Changes to a helical minibinder against an Aeromonas double zinc ribbon protein

A lone histidine sat on a strand of the target site, between a phenylalanine and a proline, among mostly nonpolar side chains. The target was a double zinc ribbon domain-containing protein from Aeromonas, possibly a single domain of it, and the binder was a 91-residue minibinder that met it with two helices.

Target sequence: MDLTDTLLTLAGLITAGLILRNRALGQPDWEALPTLPEYLARHPDCVTGDDENARCHACGSDKVVFHPLTGVGDYRLRHTCLACGKILFRSRAIL

Starting binder sequence: SPNAIELIKTIEQMKQYDKIDEILETLIDQARILIDADAALNGPDSPLNQKLRKILDKLIDARNDVLIEYEKLYKKARKLVAKIKEEAAHN

Predicted complex (target, then binder):
């Protein structure tokens, strides 16, 4: 077993541990995201024709989608730009 | 009702896309850390770094496709719930 294989194995284990911890503590990160009205107050030029969506302030793309934080049934939605990957704002599901 | 059956199917599809998204997000996060570790050890222009960056791009593209499909299913589910509520109000 060479040094590269050992380092990749350790990096993978540390990464998995950090990812699991971050997912368990995701509520504060979600609450730190602006709501859509707060986001648009900071970025008025990101208004679109869809009153539930906005343009990305970083790259200008209107390809912004939402996804529940932890899966089906979670009311906490994140809105993410597909062009640059930035997480922009939060909302609450009405499902 | 037909709408209730379709809703159940839609939710099951959403659960599968959730599982795929979780795996892709984990792999993307791991790829970023490995790219940084390799750059520190072998330089940012190493052959391994170049391959890892190409793999990362493909993972991101795949995840974007998953997120797009998930949003479509979510909107479909919202419409089905509205139809089921309408049916219940008339019964």
């Amino acid at each position: 077993m060479d040094l590269t294989d050992t380092l990749l194995t350790l990096a993978g284990l540390i990464t998995a541990g950090l990812i699991l911890r971050n997912r368990a503590l995701g509520q504060p990160d979600w609450e730190a995201l602006p709501t859509l009205p707060e986001y648009l107050a900071r970025h008025p030029d990101c208004v679109t024709g869809d009153d539930e969506n906005a343009r990305c302030h970083a790259c200008g793309s209107d390809k912004v989608v939402f996804h529940p934080l932890t899966g089906v049934g979670d009311y906490r939605l994140r809105h993410t730009c597909l062009a640059c990957g930035k997480i922009l704002f939060r909302s609450r599901a009405i499902l | 009702s037909p709408n209730a059956i379709e809703l159940i199917k839609t939710i099951e599809q959403m659960k599968q896309y959730d599982k795929i998204d979780e795996i892709l997000e984990t792999l993307i996060d791991q790829a970023r850390i490995l790219i940084d570790a390799d750059a520190a050890l072998n330089g940012p222009d190493s052959p391994l770094n170049q391959k890892l960056r190409k793999i990362l791009d493909k993972l991101i593209d795949a995840r974007n496709d998953v997120l797009i499909e998930y949003e479509k299913l979510y909107k479909k589910a919202r419409k089905l719930v509205a139809k089921i509520k309408e049916e219940a109000a008339h019964n």

All structures and changes in binding described here were computed, not measured. Each trial altered the running best, which at first was the starting design.

Trial 1. A77R replaced an alanine on the binder's second helix that only grazed target L95. Versus the running best, A77R was predicted to bind far worse. No reliable pose emerged, perhaps because a long, charged side chain could not fit beside that leucine.

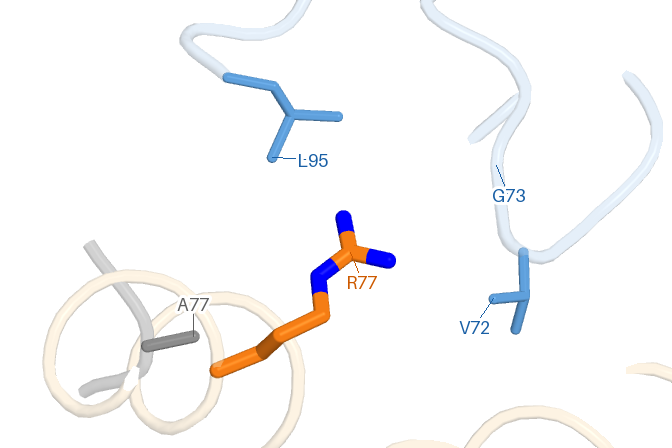
A77R near target V72, G73 and L95, with the old side chain gray, the new one orange and target residues blue. Throughout, dashed lines are the polar contacts of just the one model drawn; the description keeps to bonds found in a majority of the models.

Trial 2. D18H changed a first-helix aspartate that lay against target G71 and hydrogen-bonded to target H67 and the V72 backbone. In the modelled complex, this was an affinity-reducing change. The binder could not be placed with confidence; a bulkier ring may have spoiled the hydrogen-bond geometry.

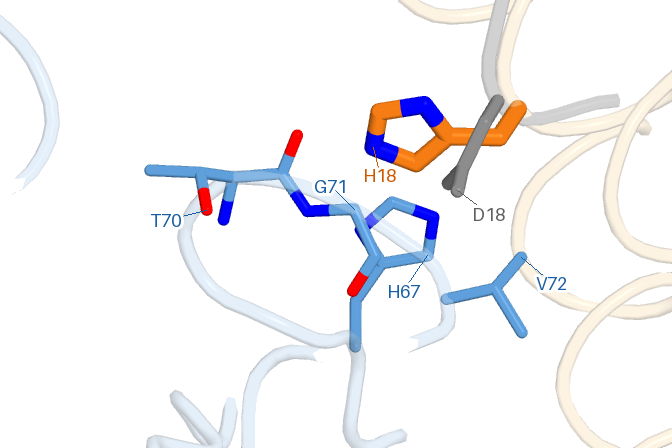
D18H with target H67, T70, G71 and V72.

Trial 3. R78K exchanged the binder arginine that formed a salt bridge with target E52. Its predicted affinity came out behind that of the running best. The pose was uncertain, but since lysine kept the charge, arginine's reach or its broad hydrogen-bonding tip probably mattered.

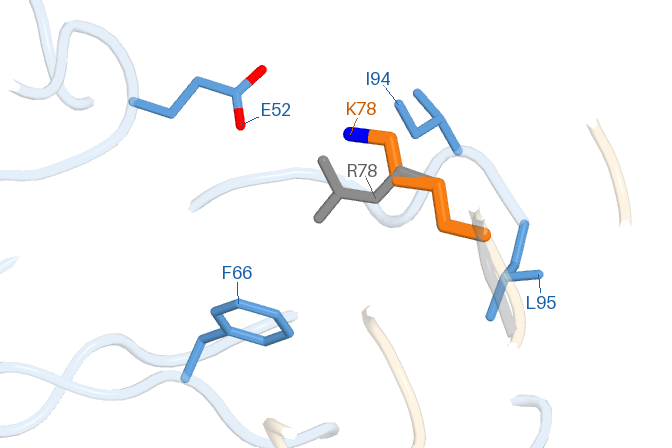
R78K beside target E52, F66, I94 and L95.

Trial 4. D18N put a neutral amide in place of the aspartate bonded to target H67 and the V72 backbone. With D18N, predicted binding weakened, and no dependable pose was found. Asparagine nearly matches aspartate in size, so this result and D18H together suggested a need for the carboxylate itself.

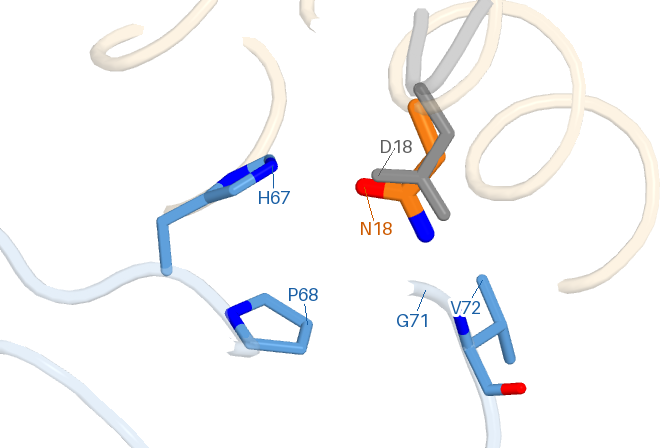
D18N with target H67, P68, G71 and V72.

Trial 5. E71Q neutralized a second-helix glutamate that rested on target V65 and F66 and hydrogen-bonded to the F66 backbone. The variant was predicted to bind about as well as the running best and was not kept. Glutamine made the same contacts, suggesting that the charge was dispensable. Elsewhere, binder Y74 gained a hydrogen bond to the target I94 backbone, and binder E25 lost its salt bridge to target R23.

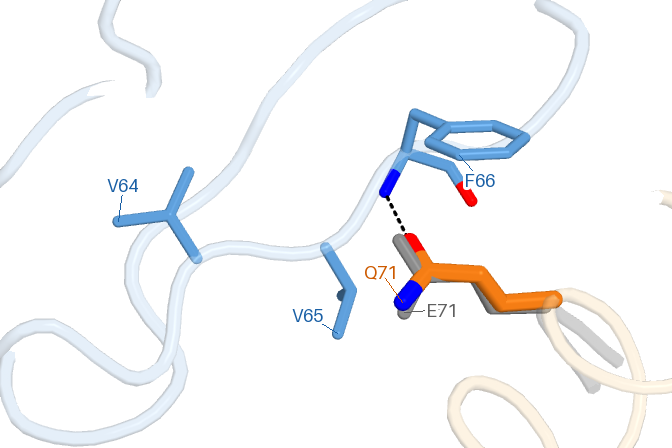
E71Q beside target V64, V65 and F66.

Trial 6. E25Q/Y74F altered a first-helix glutamate paired with target R23 and R78, and a second-helix tyrosine lying on target F66 and L95. The pair was computed to be roughly affinity-neutral and was set aside. Q25 only brushed target R78, while F74 retained target F66. The salt bridges apparently contributed little, unless the two changes offset each other.

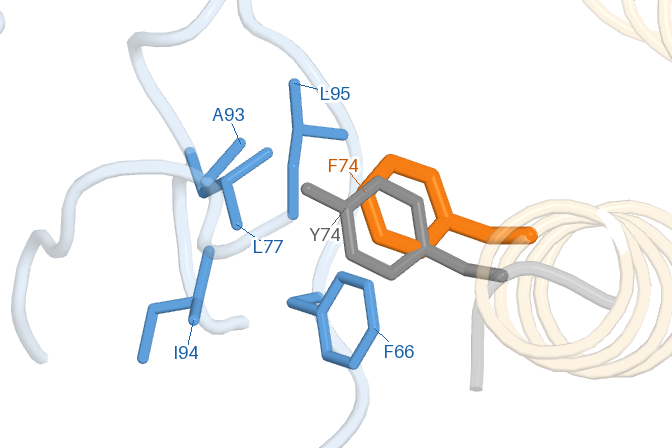
Y74F among target F66, L77, A93, I94 and L95.

Trial 7. R78H substituted histidine for the binder arginine paired with target E52. Set against the running best, its predicted affinity fell behind. The pose was unresolved. Histidine is shorter and mostly neutral and, like lysine, may have been unable to reproduce arginine's interactions.

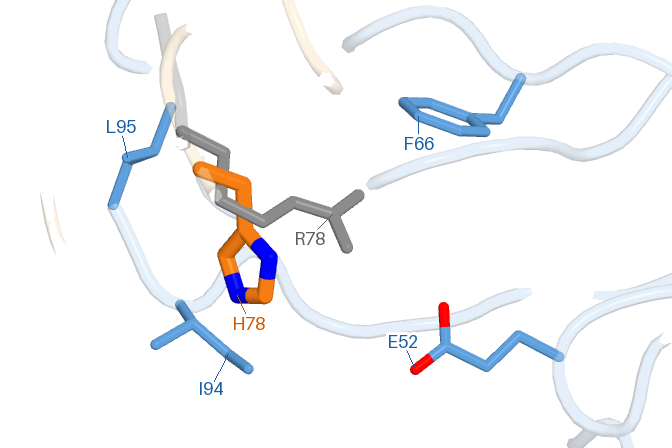
R78H beside target E52, F66, I94 and L95.

Trial 8. I11V trimmed a first-helix isoleucine that scarcely reached target V72. With I11V, predicted binding weakened sharply, and the binder found no convincing placement. So faint a contact did not explain so large a loss; the isoleucine may have supported the binder's own fold.

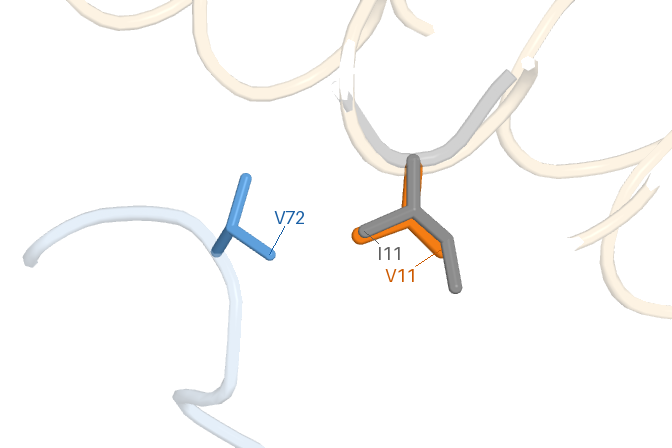
I11V near target V72.

Trial 9. E25R/V81R replaced the glutamate paired with target R23 and R78, and a second-helix valine touching target L95. Versus the running best, the variant was predicted to bind worse. Its pose was uncertain. Repulsion from the target arginines or a charge beside the leucine could each have been responsible.

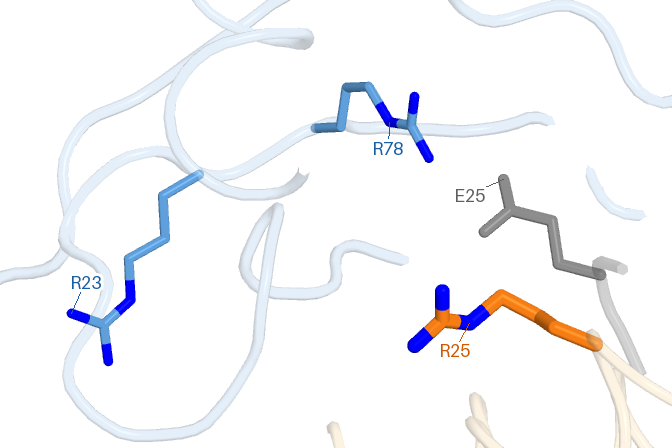
E25R with target R23 and R78.

Trial 10. I68F/R78K changed two second-helix residues, an isoleucine against target L82 and the arginine paired with target E52. In the modelled complex, the combination was strongly affinity-reducing, with no trustworthy pose. The loss exceeded that of R78K alone, suggesting that phenylalanine added a penalty, possibly by crowding target L82.

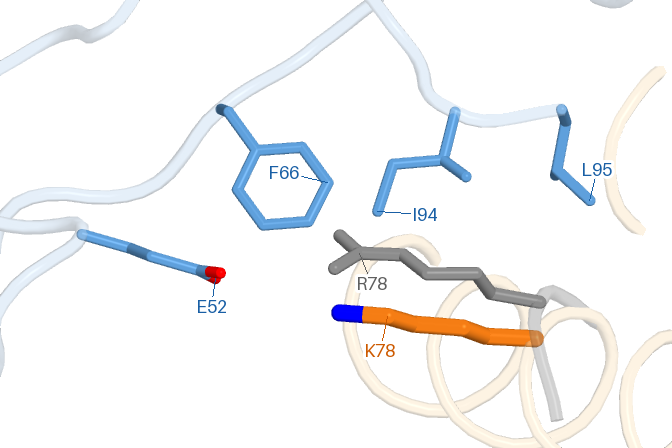
R78K with target E52, F66, I94 and L95.

Trial 11. D21L replaced a first-helix aspartate in marginal contact with target H67. Its predicted affinity came out far ahead, and it became the running best. Leucine lay against the histidine, probably supplying a nonpolar surface where a charge had been costly to bury. Binder Y70 traded its packing against target V72 for a hydrogen bond to that residue's backbone, and binder Y74 gained target P68 and L77. The bond from binder D18 to target H67 and the bridge from binder E25 to target R23 were lost.

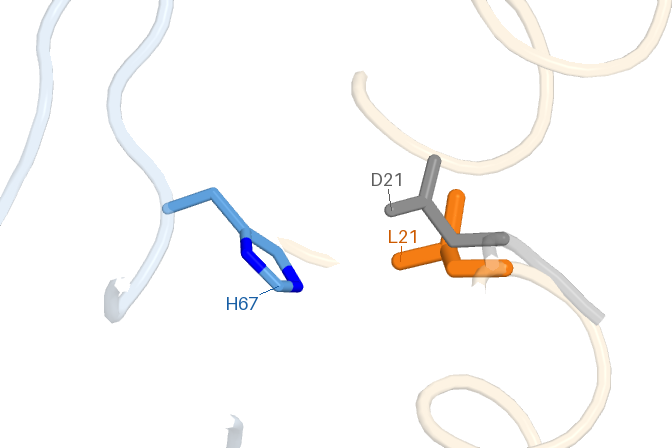
D21L beside target H67.

Trial 12. L27Q/Y74W changed a first-helix leucine with no lasting target contact and the tyrosine now resting on target F66, P68, L77 and L95. With this pair, predicted binding improved, and both changes joined D21L in the running best. Q27 stayed clear of the target, while W74 covered target F66, P68, A93 and L95. Binder Q30 and V81 regained target T15 and L95, respectively, and binder R78 lost its bridge to target E52. The broader ring plausibly suited this nonpolar patch, although neither change was tested alone.

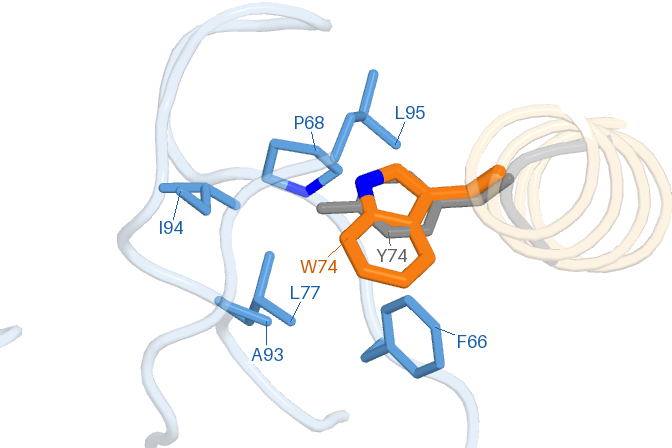
Y74W among target F66, P68, L77, A93, I94 and L95.

Trial 13. Y70H/A88L altered two second-helix residues: a tyrosine that lay on target H67 and P68 and hydrogen-bonded to the V72 backbone, and an alanine without stable target contact. Versus the running best, the variant was predicted to bind worse. H70 kept the packing but lost the bond, and L88 made no lasting contact. Binder A77 left target L95, although binder D18 and R78 recovered their links to target H67 and E52. Histidine's shorter reach was a plausible cause, but A88L could not be excluded.

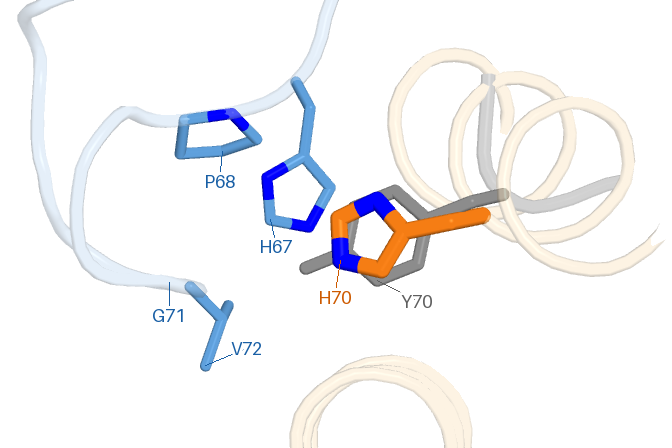
Y70H with target H67, P68, G71 and V72.

Trial 14. E25Q/Y70H changed the glutamate, by now only grazing target R23, and the tyrosine bonded to the target V72 backbone. The pair was computed to be affinity-reducing. Q25 had no stable partner, and H70 again kept its packing without the bond. The side effects of trial 13 recurred, and binder D29 and Q30 also lost target I19 and T15. The shared change pointed toward Y70H without isolating it.

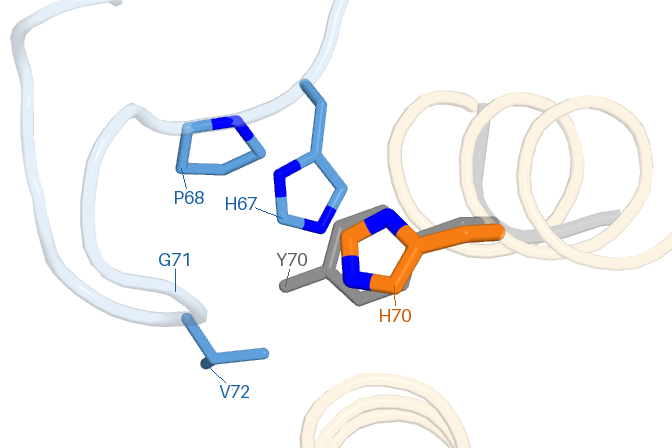
Y70H beside target H67, P68, G71 and V72.

Trial 15. K75W replaced a second-helix lysine that leaned on target F66. Set against the running best, its predicted affinity came out far behind. W75 still touched that phenylalanine, but the binder shifted, and its W74, A77 and R78 all lost target L95. New contacts with target V65, H67 and R78 evidently did not compensate. The rigid ring may have pried the helix away from the target's terminal leucine.

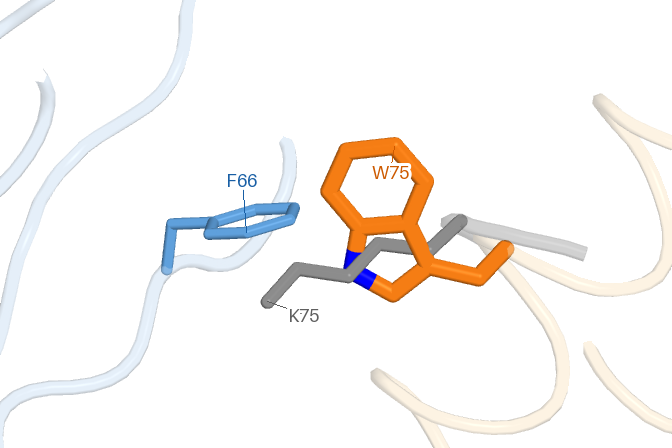
K75W beside target F66.

Trial 16. L21Y/E71K changed the leucine on target H67 and the glutamate that touched target V65 and F66 and bonded to the latter's backbone. With both changes, predicted binding weakened greatly, and no credible pose remained. Tyrosine may have been too large, or lysine may have failed because, unlike glutamate and glutamine, its side chain cannot accept a hydrogen bond.

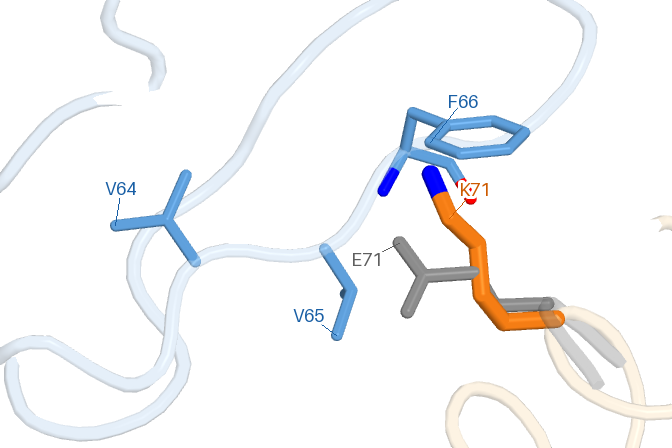
E71K laid onto the earlier design's pose, with target V64, V65 and F66.

Trial 17. Q30H/R78Y replaced a first-helix glutamine on target T15 and the binder arginine, which now lay on target L95 and hydrogen-bonded to the I94 backbone. The variant was predicted to bind worse than the running best. H30 touched target T15 and I19. Y78 kept target L95 but lost the bond, and binder A77 and V81 lost that leucine. Trouble at position 78 would fit the earlier replacements there, though Q30H may have contributed.

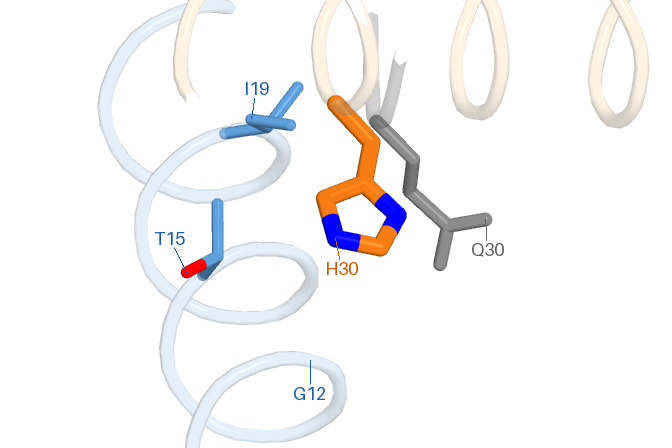
Q30H with target G12, T15 and I19.

Trial 18. E25K/W74F changed the glutamate that brushed target R23 and the tryptophan covering target F66, P68, A93 and L95. In the modelled complex, the pair was affinity-reducing. K25 made no lasting contact, while F74 kept all the tryptophan's partners and added target L77. Binder R78 exchanged target L95 for the E52 bridge, and binder D29 lost target I19. The ring's contacts did not explain the loss; its smaller area or a positive charge near the target arginines might have.

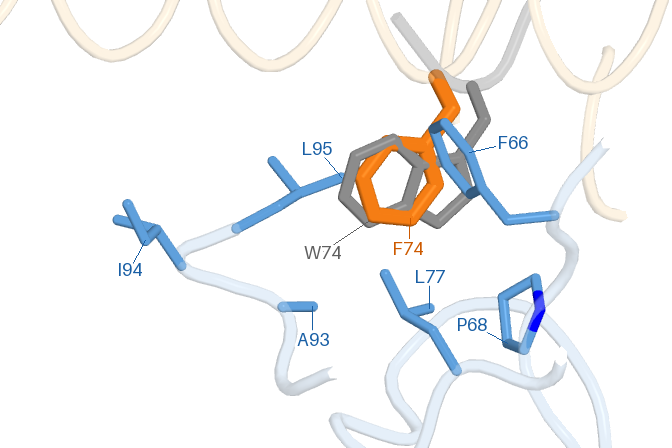
W74F among target F66, P68, L77, A93, I94 and L95.

The overall best was the design from trial 12, D21L/L27Q/Y74W. It was predicted to bind far better than the start, and its interface was modelled with confidence.

Final binder sequence: SPNAIELIKTIEQMKQYDKILEILETQIDQARILIDADAALNGPDSPLNQKLRKILDKLIDARNDVLIEYEKLWKKARKLVAKIKEEAAHN

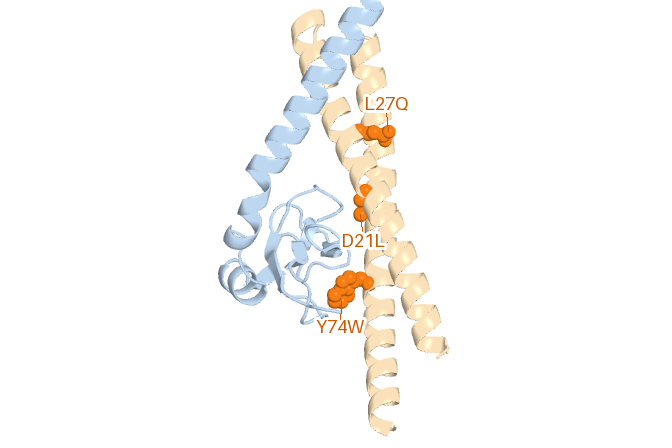
The final complex, with the target pale blue, the binder pale orange and the side chains changed by D21L/L27Q/Y74W as orange spheres.

On the binder's first helix, the predictions favored leucine at position 21 against target H67, the only gain traced to a single change. They also favored keeping isoleucine at 11 and aspartate at 18, near the target loop where binder M14 and K15 met target V72. Binder T26, D29, Q30 and I33 covered target T15 and I19, but were little explored.

On the second helix, the predictions favored tyrosine at 70, reaching the target V72 backbone, and tryptophan at 74, spread over target F66, P68, A93 and L95, although both preferences rested on paired changes. Position 71 accepted glutamate or glutamine for its bond to the target F66 backbone. Binder N64, L67 and I68 surrounded target L82, while a small residue at 77, arginine at 78 and valine at 81 held target L95.

The predictions disfavored large side chains at binder positions 75 and 77, and probably 68, as well as every variant that replaced binder D18 or R78 or put a positive charge at 25. Overall, they favored close nonpolar packing and hydrogen bonds to the target backbone over salt bridges, none of which survived at the final interface.